The target is a YdhG-like domain-containing protein. The site considered here combines a helix near its N terminus with several strands and their neighbouring loops, and the binder is a 123-residue nanobody (VHH).

Target sequence: MATTFADVDEYIAALPEDVRPLLEGIRRSVRTVVPDVGETISYAMPTFLLDGQPLLHVAAWKKHIGVYPLPAMDDDLARDVEPFRGAKDTMRLPLDAVPYELFERVLAAMLQQRRAGVG

Starting binder sequence: QLQLVESGGGLVQAGGSLRLSCTASGFADVMGWFRQGPGKEREFVASIIVYYGFTYYADSVKGRFTISRDNAKNTLYLQMNSLKSEDTAVYYCAATRSEDGVPLGRPDNYDYWGKGTRVTVSS

Predicted complex (target, then binder):
Amino acid sequence: MATTFADVDEYIAALPEDVRPLLEGIRRSVRTVVPDVGETISYAMPTFLLDGQPLLHVAAWKKHIGVYPLPAMDDDLARDVEPFRGAKDTMRLPLDAVPYELFERVLAAMLQQRRAGVG
Amino acid sequence: QLQLVESGGGLVQAGGSLRLSCTASGFADVMGWFRQGPGKEREFVASIIVYYGFTYYADSVKGRFTISRDNAKNTLYLQMNSLKSEDTAVYYCAATRSEDGVPLGRPDNYDYWGKGTRVTVSS
Repeated sequence: MATTFADVDEYIAALPEDVRPLLEGIRRSVRTVVPDVGETISYAMPTFLLDGQPLLHVAAWKKHIGVYPLPAMDDDLARDVEPFRGAKDTMRLPLDAVPYELFERVLAAMLQQRRAGVG
Repeated sequence: QLQLVESGGGLVQAGGSLRLSCTASGFADVMGWFRQGPGKEREFVASIIVYYGFTYYADSVKGRFTISRDNAKNTLYLQMNSLKSEDTAVYYCAATRSEDGVPLGRPDNYDYWGKGTRVTVSS
């Protein structure tokens, strides 16, 4: 009935077979944009850590993968993200067409926001 | 409108067990248990993402508490074993019908709440 995970590998293995590569693709995008990113499970969700602090969470749902929380975004990025926007600073990545390039732009904005004030 | 009704609270000796139940009047995307001890803030205990059956626990209860759900009865359970005096609290069932902003361990991620059931652990 209920499943708890020790790590992101276990989380992915518990997903439907056709969803697993989508989550692996998201994981790959995160590592491409944030090479030193850590991983853990928080609140039953893959959680990616930068310098030991959560940068983002992702979770699989019935029809999309949720990304939490959205960063501050410039007008162009915000406009492009709007069709994918849910409530509460959420980006919804449709399982039938994951927009990896747009997601990577959002990741870059998350990193920029975290690194703000560096020298 | 989603209604949540807890039951199963009571007085139990340390080391004992209790099972809490929460009957929901309809579907929820995430359900969980929170508790509030005397003089303390409401704190996260455990949650379940209903569609996949994925669970998460606060560190203080890992290995002692098990969250589960009976889909046919629309009922959430919390099996509490090896109870300690610090587990004394009012336990609240919580739920949300949103896949956005969830499942964080904050009470404000949950839109629906039961009235609570009291658990007292005596020495």

All structures and binding effects here are model predictions, and experiments might show otherwise. Residues are numbered sequentially along each chain, without an antibody numbering scheme.

Round 1 tests T55N. The binder's T55 rests against target A2, hydrogen bonds to T4, and bonds to the backbone of T3 through both its own backbone and its side chain. The T55N variant is predicted to keep about the same affinity, and is not retained. Asparagine only grazes target T3, T4 and A44, which suggests that the threonine's hydrogen bonds bring little net benefit.

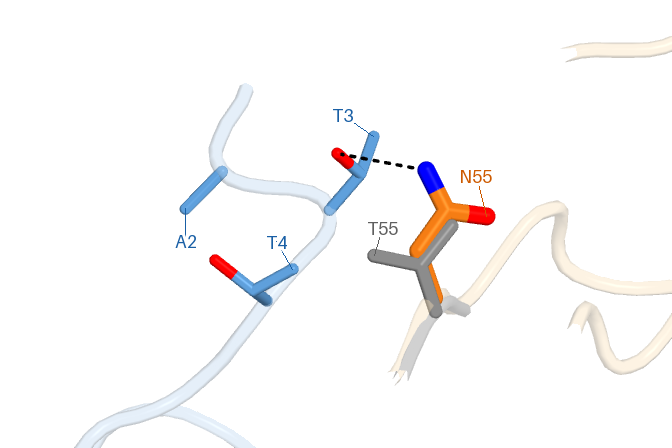
T55N beside target A2, T3 and T4, with the old side chain gray, the new one orange and target residues blue. Throughout, dashed lines are the polar contacts of just the one model drawn; the text follows the consensus of the predictions, so the two can differ.

Round 2 tests F54Y, adding a hydroxyl to a ring that sits among target F5, Y11, A14 and L15. Upon this mutation, the complex is predicted to form far less readily. No reliable pose emerges, but a likely explanation is that this hydrophobic pocket offers the hydroxyl neither room nor a bonding partner.

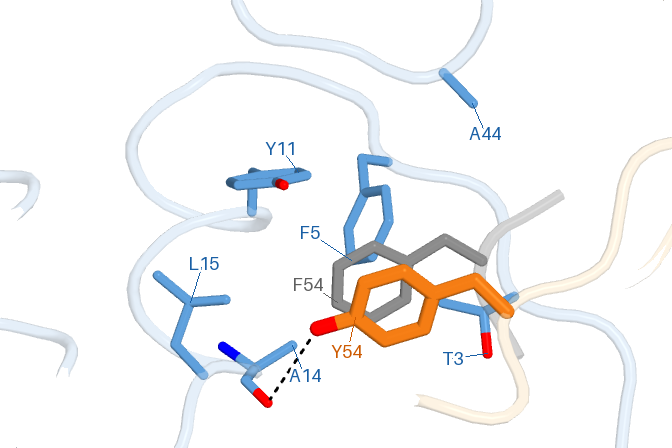
F54Y among target F5, Y11, A14 and L15.

Round 3 tests Y56F, removing a hydroxyl from a ring that lies against target S42, Y43 and A44. The variant is expected to perform on par with the best design so far, so tyrosine stays. Phenylalanine touches the same residues, implying that the ring supplies the contact and the hydroxyl is dispensable.

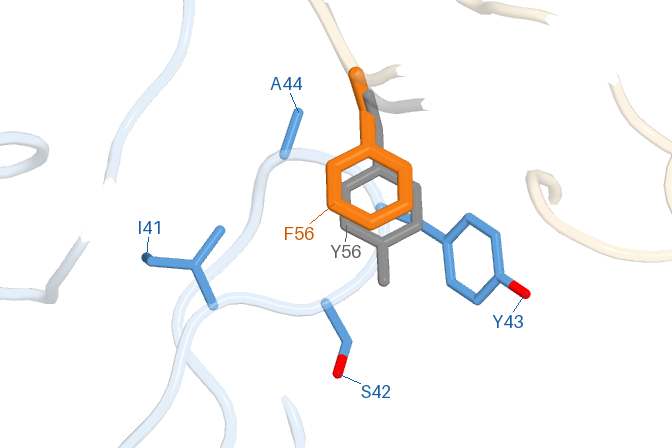
Y56F beside target S42, Y43 and A44.

Round 4 combines Y52S with F54Y. The binder's Y52 contacts target L15, P16, A60 and W61 and hydrogen bonds to the W61 backbone, while its F54 occupies the adjoining pocket. With both mutations, the binder is predicted to hold the target far more loosely. There is no dependable pose to inspect, and because F54Y is already damaging alone, the pair tells us little about serine.

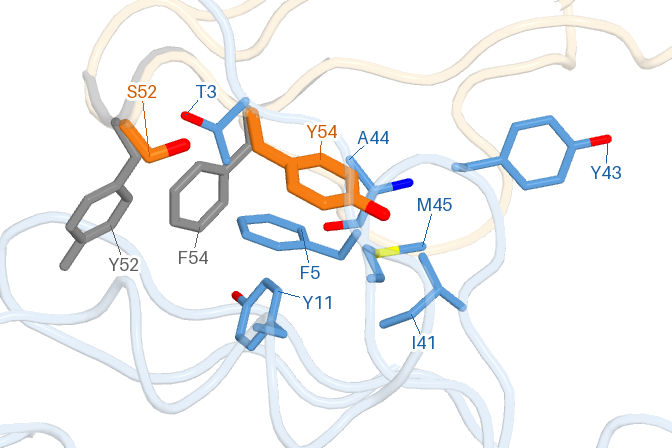
The Y52S and F54Y variant laid onto the earlier design's pose, near target F5, Y11, Y43 and A44.

Round 5 tests Y52S alone, replacing the ring that reaches from target L15 and P16 across to A60 and W61. This variant loses a great deal of predicted affinity, and cannot be placed on the target with confidence. Serine keeps a hydroxyl, but is presumably too short to reach the target backbone or cover the nonpolar surface around it.

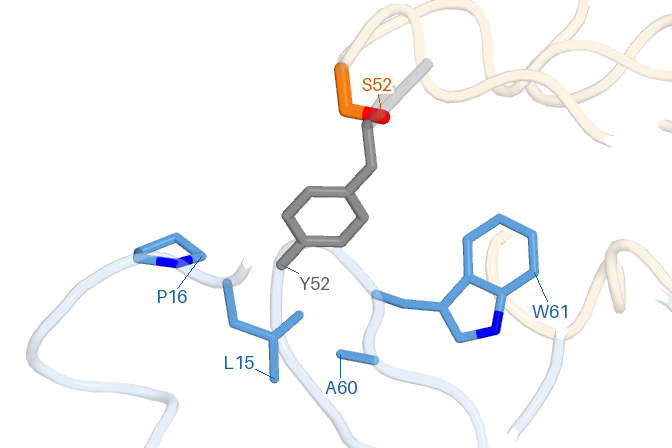
Y52S beside target L15, P16, A60 and W61.

Round 6 tests T55A, returning to the threonine that meets target A2, T3 and T4. Upon T55A, the complex is predicted to form more readily, and this becomes the best design so far. Alanine keeps the backbone-to-backbone hydrogen bond with target T3, and the binder's Y57 now lies against target T4. A small side chain may let the chains settle together while preserving the backbone pairing, which asparagine does not maintain.

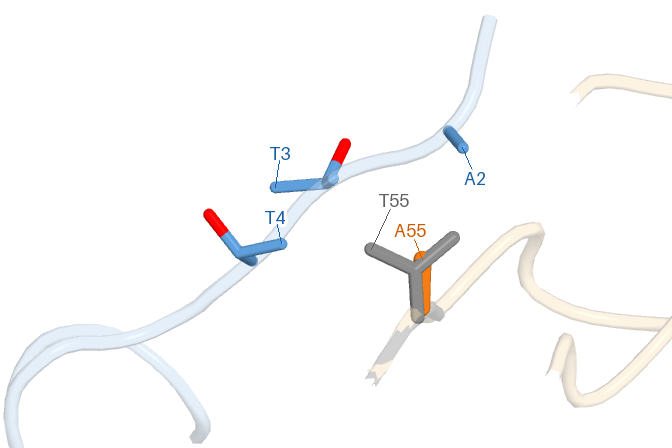
T55A beside target A2, T3 and T4.

Round 7 adds G101N and G105D to the T55A design. The binder's G101 hydrogen bonds through its backbone to target T90, and its G105 only brushes target Y43. Against the target, this variant is predicted to perform better than the best design so far, and both mutations are carried forward.

The new N101 makes only marginal contact with target K88, whereas D105 rests on target Y43. Elsewhere, binder N109 gains a hydrogen bond to target K88, and binder F44 loses contact with Y43. Replacing glycines may stiffen the loop as well as add contact surface, but we cannot assign the gain to either mutation alone.

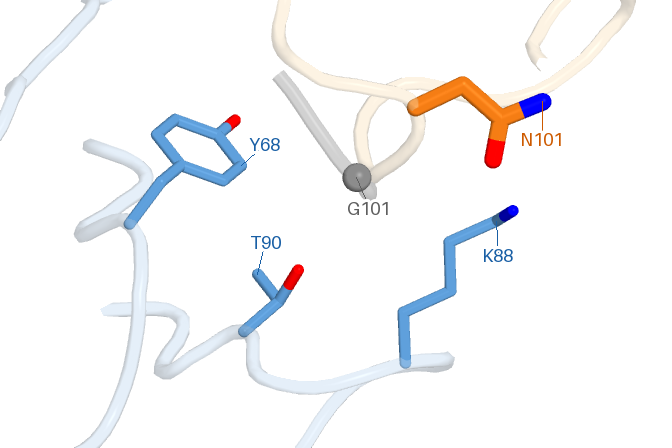
G101N near target Y68, K88 and T90.

Round 8 combines I49N with D105P. The binder's I49 leans on target W61, and its D105 on target Y43. With this pair, modelled binding is far looser. Both new residues keep those partners, N49 adds a hydrogen bond to the backbone of target A60, binder D29 and S98 gain contact with W61, and binder A55 meets target A2.

However, binder E99 loses its contacts with target W61 and H64 and its backbone bond to Y68. A polar amide may suit the tryptophan poorly, or proline may distort the loop carrying E99. Notice that new contacts need not make up for lost ones.

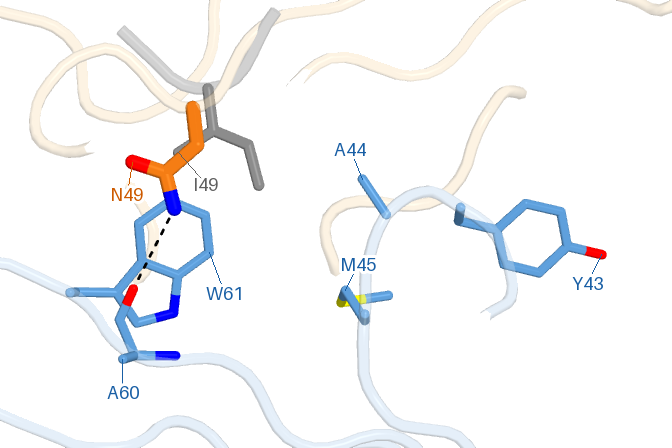
I49N near target M45, A60 and W61.

Round 9 tests V30Y, at another binder residue touching target W61. The V30Y variant loses predicted affinity, so valine stays. Tyrosine still contacts W61, and the contacts alone do not explain the loss, although the larger ring may be harder to accommodate.

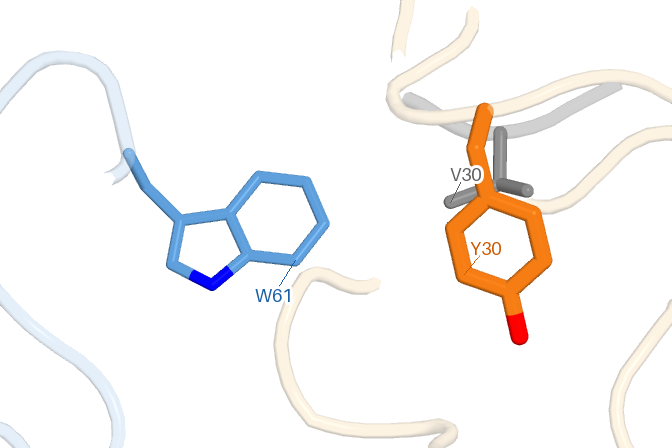
V30Y beside target W61.

Round 10 tests V102I, enlarging a side chain that sits against target M45 and Y68. The complex is expected to form about as readily as before, and the mutation is not retained. Isoleucine has the same partners, so this patch seems to accept either branched hydrophobic residue.

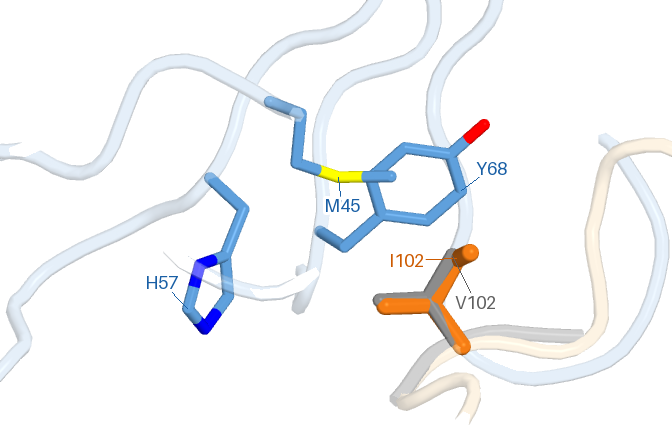
V102I near target M45, H57 and Y68.

Round 11 combines D29L with D100Y. The binder's D29 scarcely reaches target W61. Its D100 nestles against target G86, A87 and T90, hydrogen bonds to the A87 backbone, bonds through its own backbone to T90, and forms a salt bridge with R92. The variant is predicted to perform far worse than the best design so far, and yields no trustworthy pose. Replacing a small, charged anchor with a bulky ring is the likelier cause, though D29L may contribute.

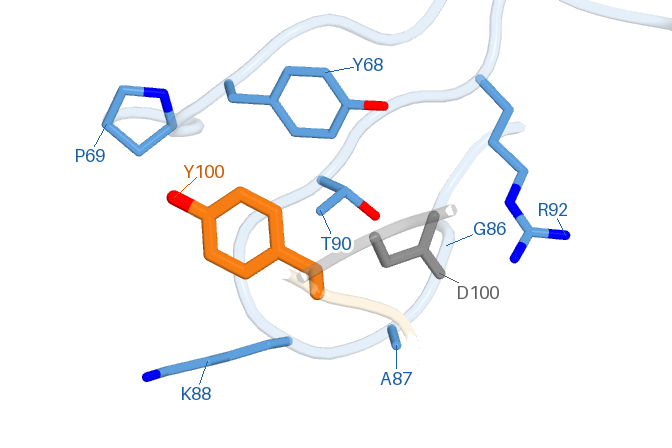
D100Y among target G86, A87, T90 and R92.

Round 12 tests F54T, replacing the ring surrounded by target F5, Y11, A14 and L15. With threonine here, the binder is predicted to bind far more loosely. T54 touches target F5 and A44 but no longer reaches the rest of the pocket. Together with F54Y, this suggests a demanding fit, in which threonine fills too little space and tyrosine adds a poorly tolerated hydroxyl.

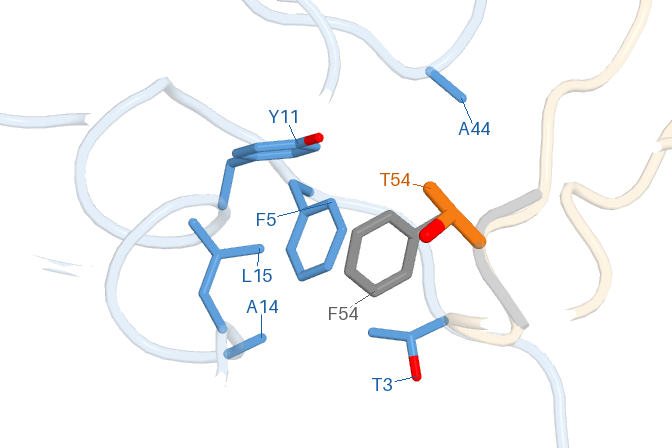
F54T among target F5, Y11, A14, L15 and A44.

Round 13 combines Y51I with D100M. The binder's Y51 lies against target K62, while its D100 engages target G86, A87, T90 and R92. This variant loses much of its predicted affinity. I51 still contacts K62, but M100 only skims target M45, W61 and T90, and binder E99 loses its backbone bond to target Y68. Methionine cannot reproduce the carboxylate's interactions, so suspicion again falls on position 100, although the paired mutation leaves this unproven.

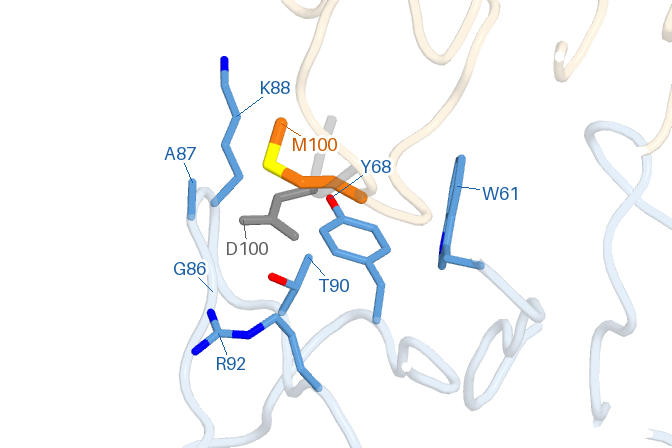
D100M near target W61, A87, T90 and R92.

Round 14 tests E99K, reversing the charge of a residue that contacts target W61 and H64 and bonds through its backbone to target Y68. The E99K variant roughly keeps its computed affinity, and glutamate stays. Lysine preserves all these interactions, which probably depend on the backbone and the aliphatic stem that both residues share.

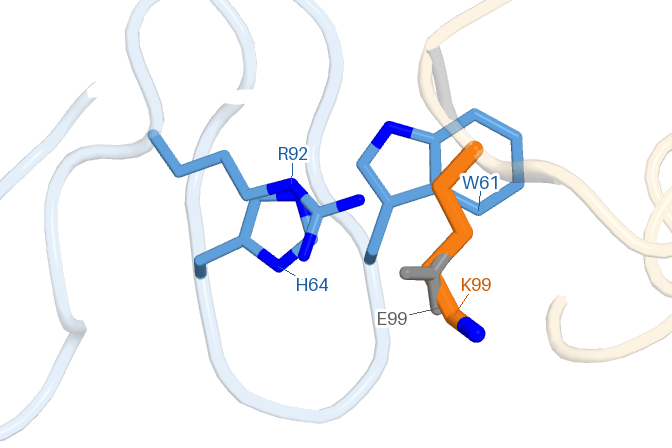
E99K near target W61, H64 and R92.

Round 15 combines L104M with N109S. The binder's L104 touches target Y43 and M45, and its N109 hydrogen bonds to target K88. The variant is predicted to perform on par with the best design so far, and neither mutation is kept. M104 contacts target M45 and W61, binder V102 picks up Y43, and S109 has no stable partner on the target. Either the K88 bond matters little, or the rearranged packing offsets its loss.

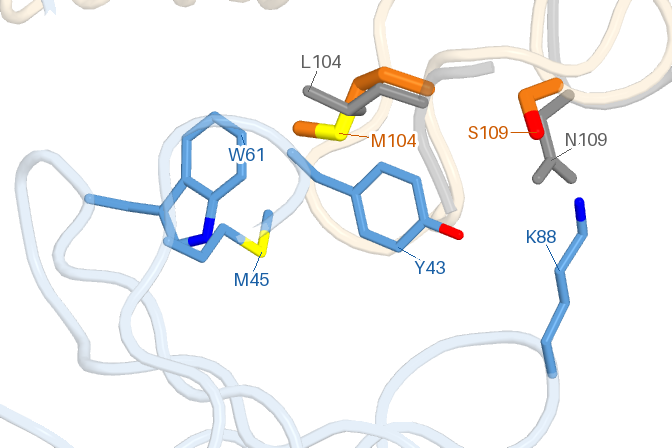
L104M and N109S near target Y43, M45, W61 and K88.

Round 16 tests L104I, changing the branching of the side chain against target Y43 and M45. This binder is expected to bind much like the best design so far, so leucine stays. Isoleucine retains only the Y43 contact, suggesting that the exact packing at this position is flexible.

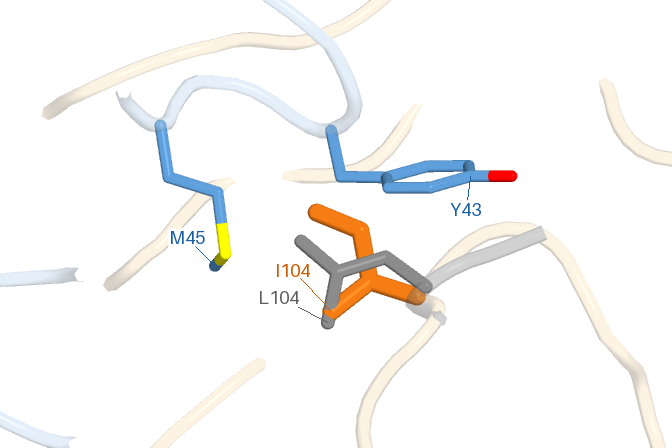
L104I beside target Y43 and M45.

The best design overall carries T55A, G101N and G105D. It is predicted to bind far better than the starting design, and its interface is modelled with confidence.

Final binder sequence: QLQLVESGGGLVQAGGSLRLSCTASGFADVMGWFRQGPGKEREFVASIIVYYGFAYYADSVKGRFTISRDNAKNTLYLQMNSLKSEDTAVYYCAATRSEDNVPLDRPDNYDYWGKGTRVTVSS

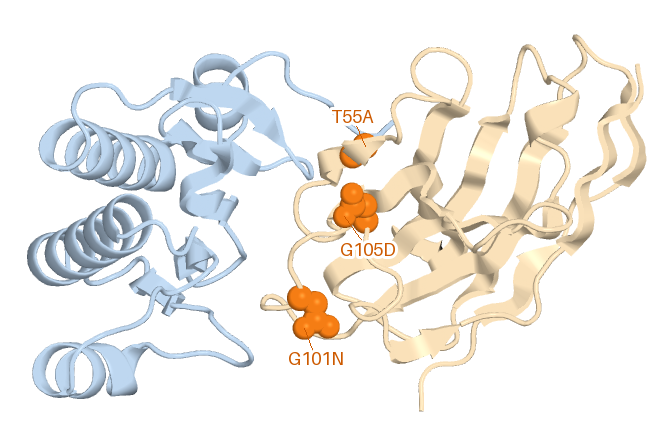
The final complex, with the target pale blue, the binder pale orange and side chains that differ from the start as orange spheres.

What does this target want from a binder? The predictions favor an aromatic core, with binder F54 filling the pocket of target F5, Y11, A14 and L15, and binder Y52 reaching the backbone of target W61. They also favor a compact valine at binder position 30 against W61. On the evidence of paired mutations, they prefer a hydrophobic I49 beside that same tryptophan and a small, acidic D100 facing target R92.

Around this core, the predictions favor alanine at binder position 55, its backbone paired with target T3, and N101 together with D105 in place of glycines. Binder positions 56, 102 and 104 tolerate similar side chains, and position 99 accepts a long side chain of either charge. The changes to avoid are shrinking Y52 or F54, adding a hydroxyl to F54, placing a bulky ring at position 30, combining I49N with D105P and, most likely, giving up the carboxylate of D100.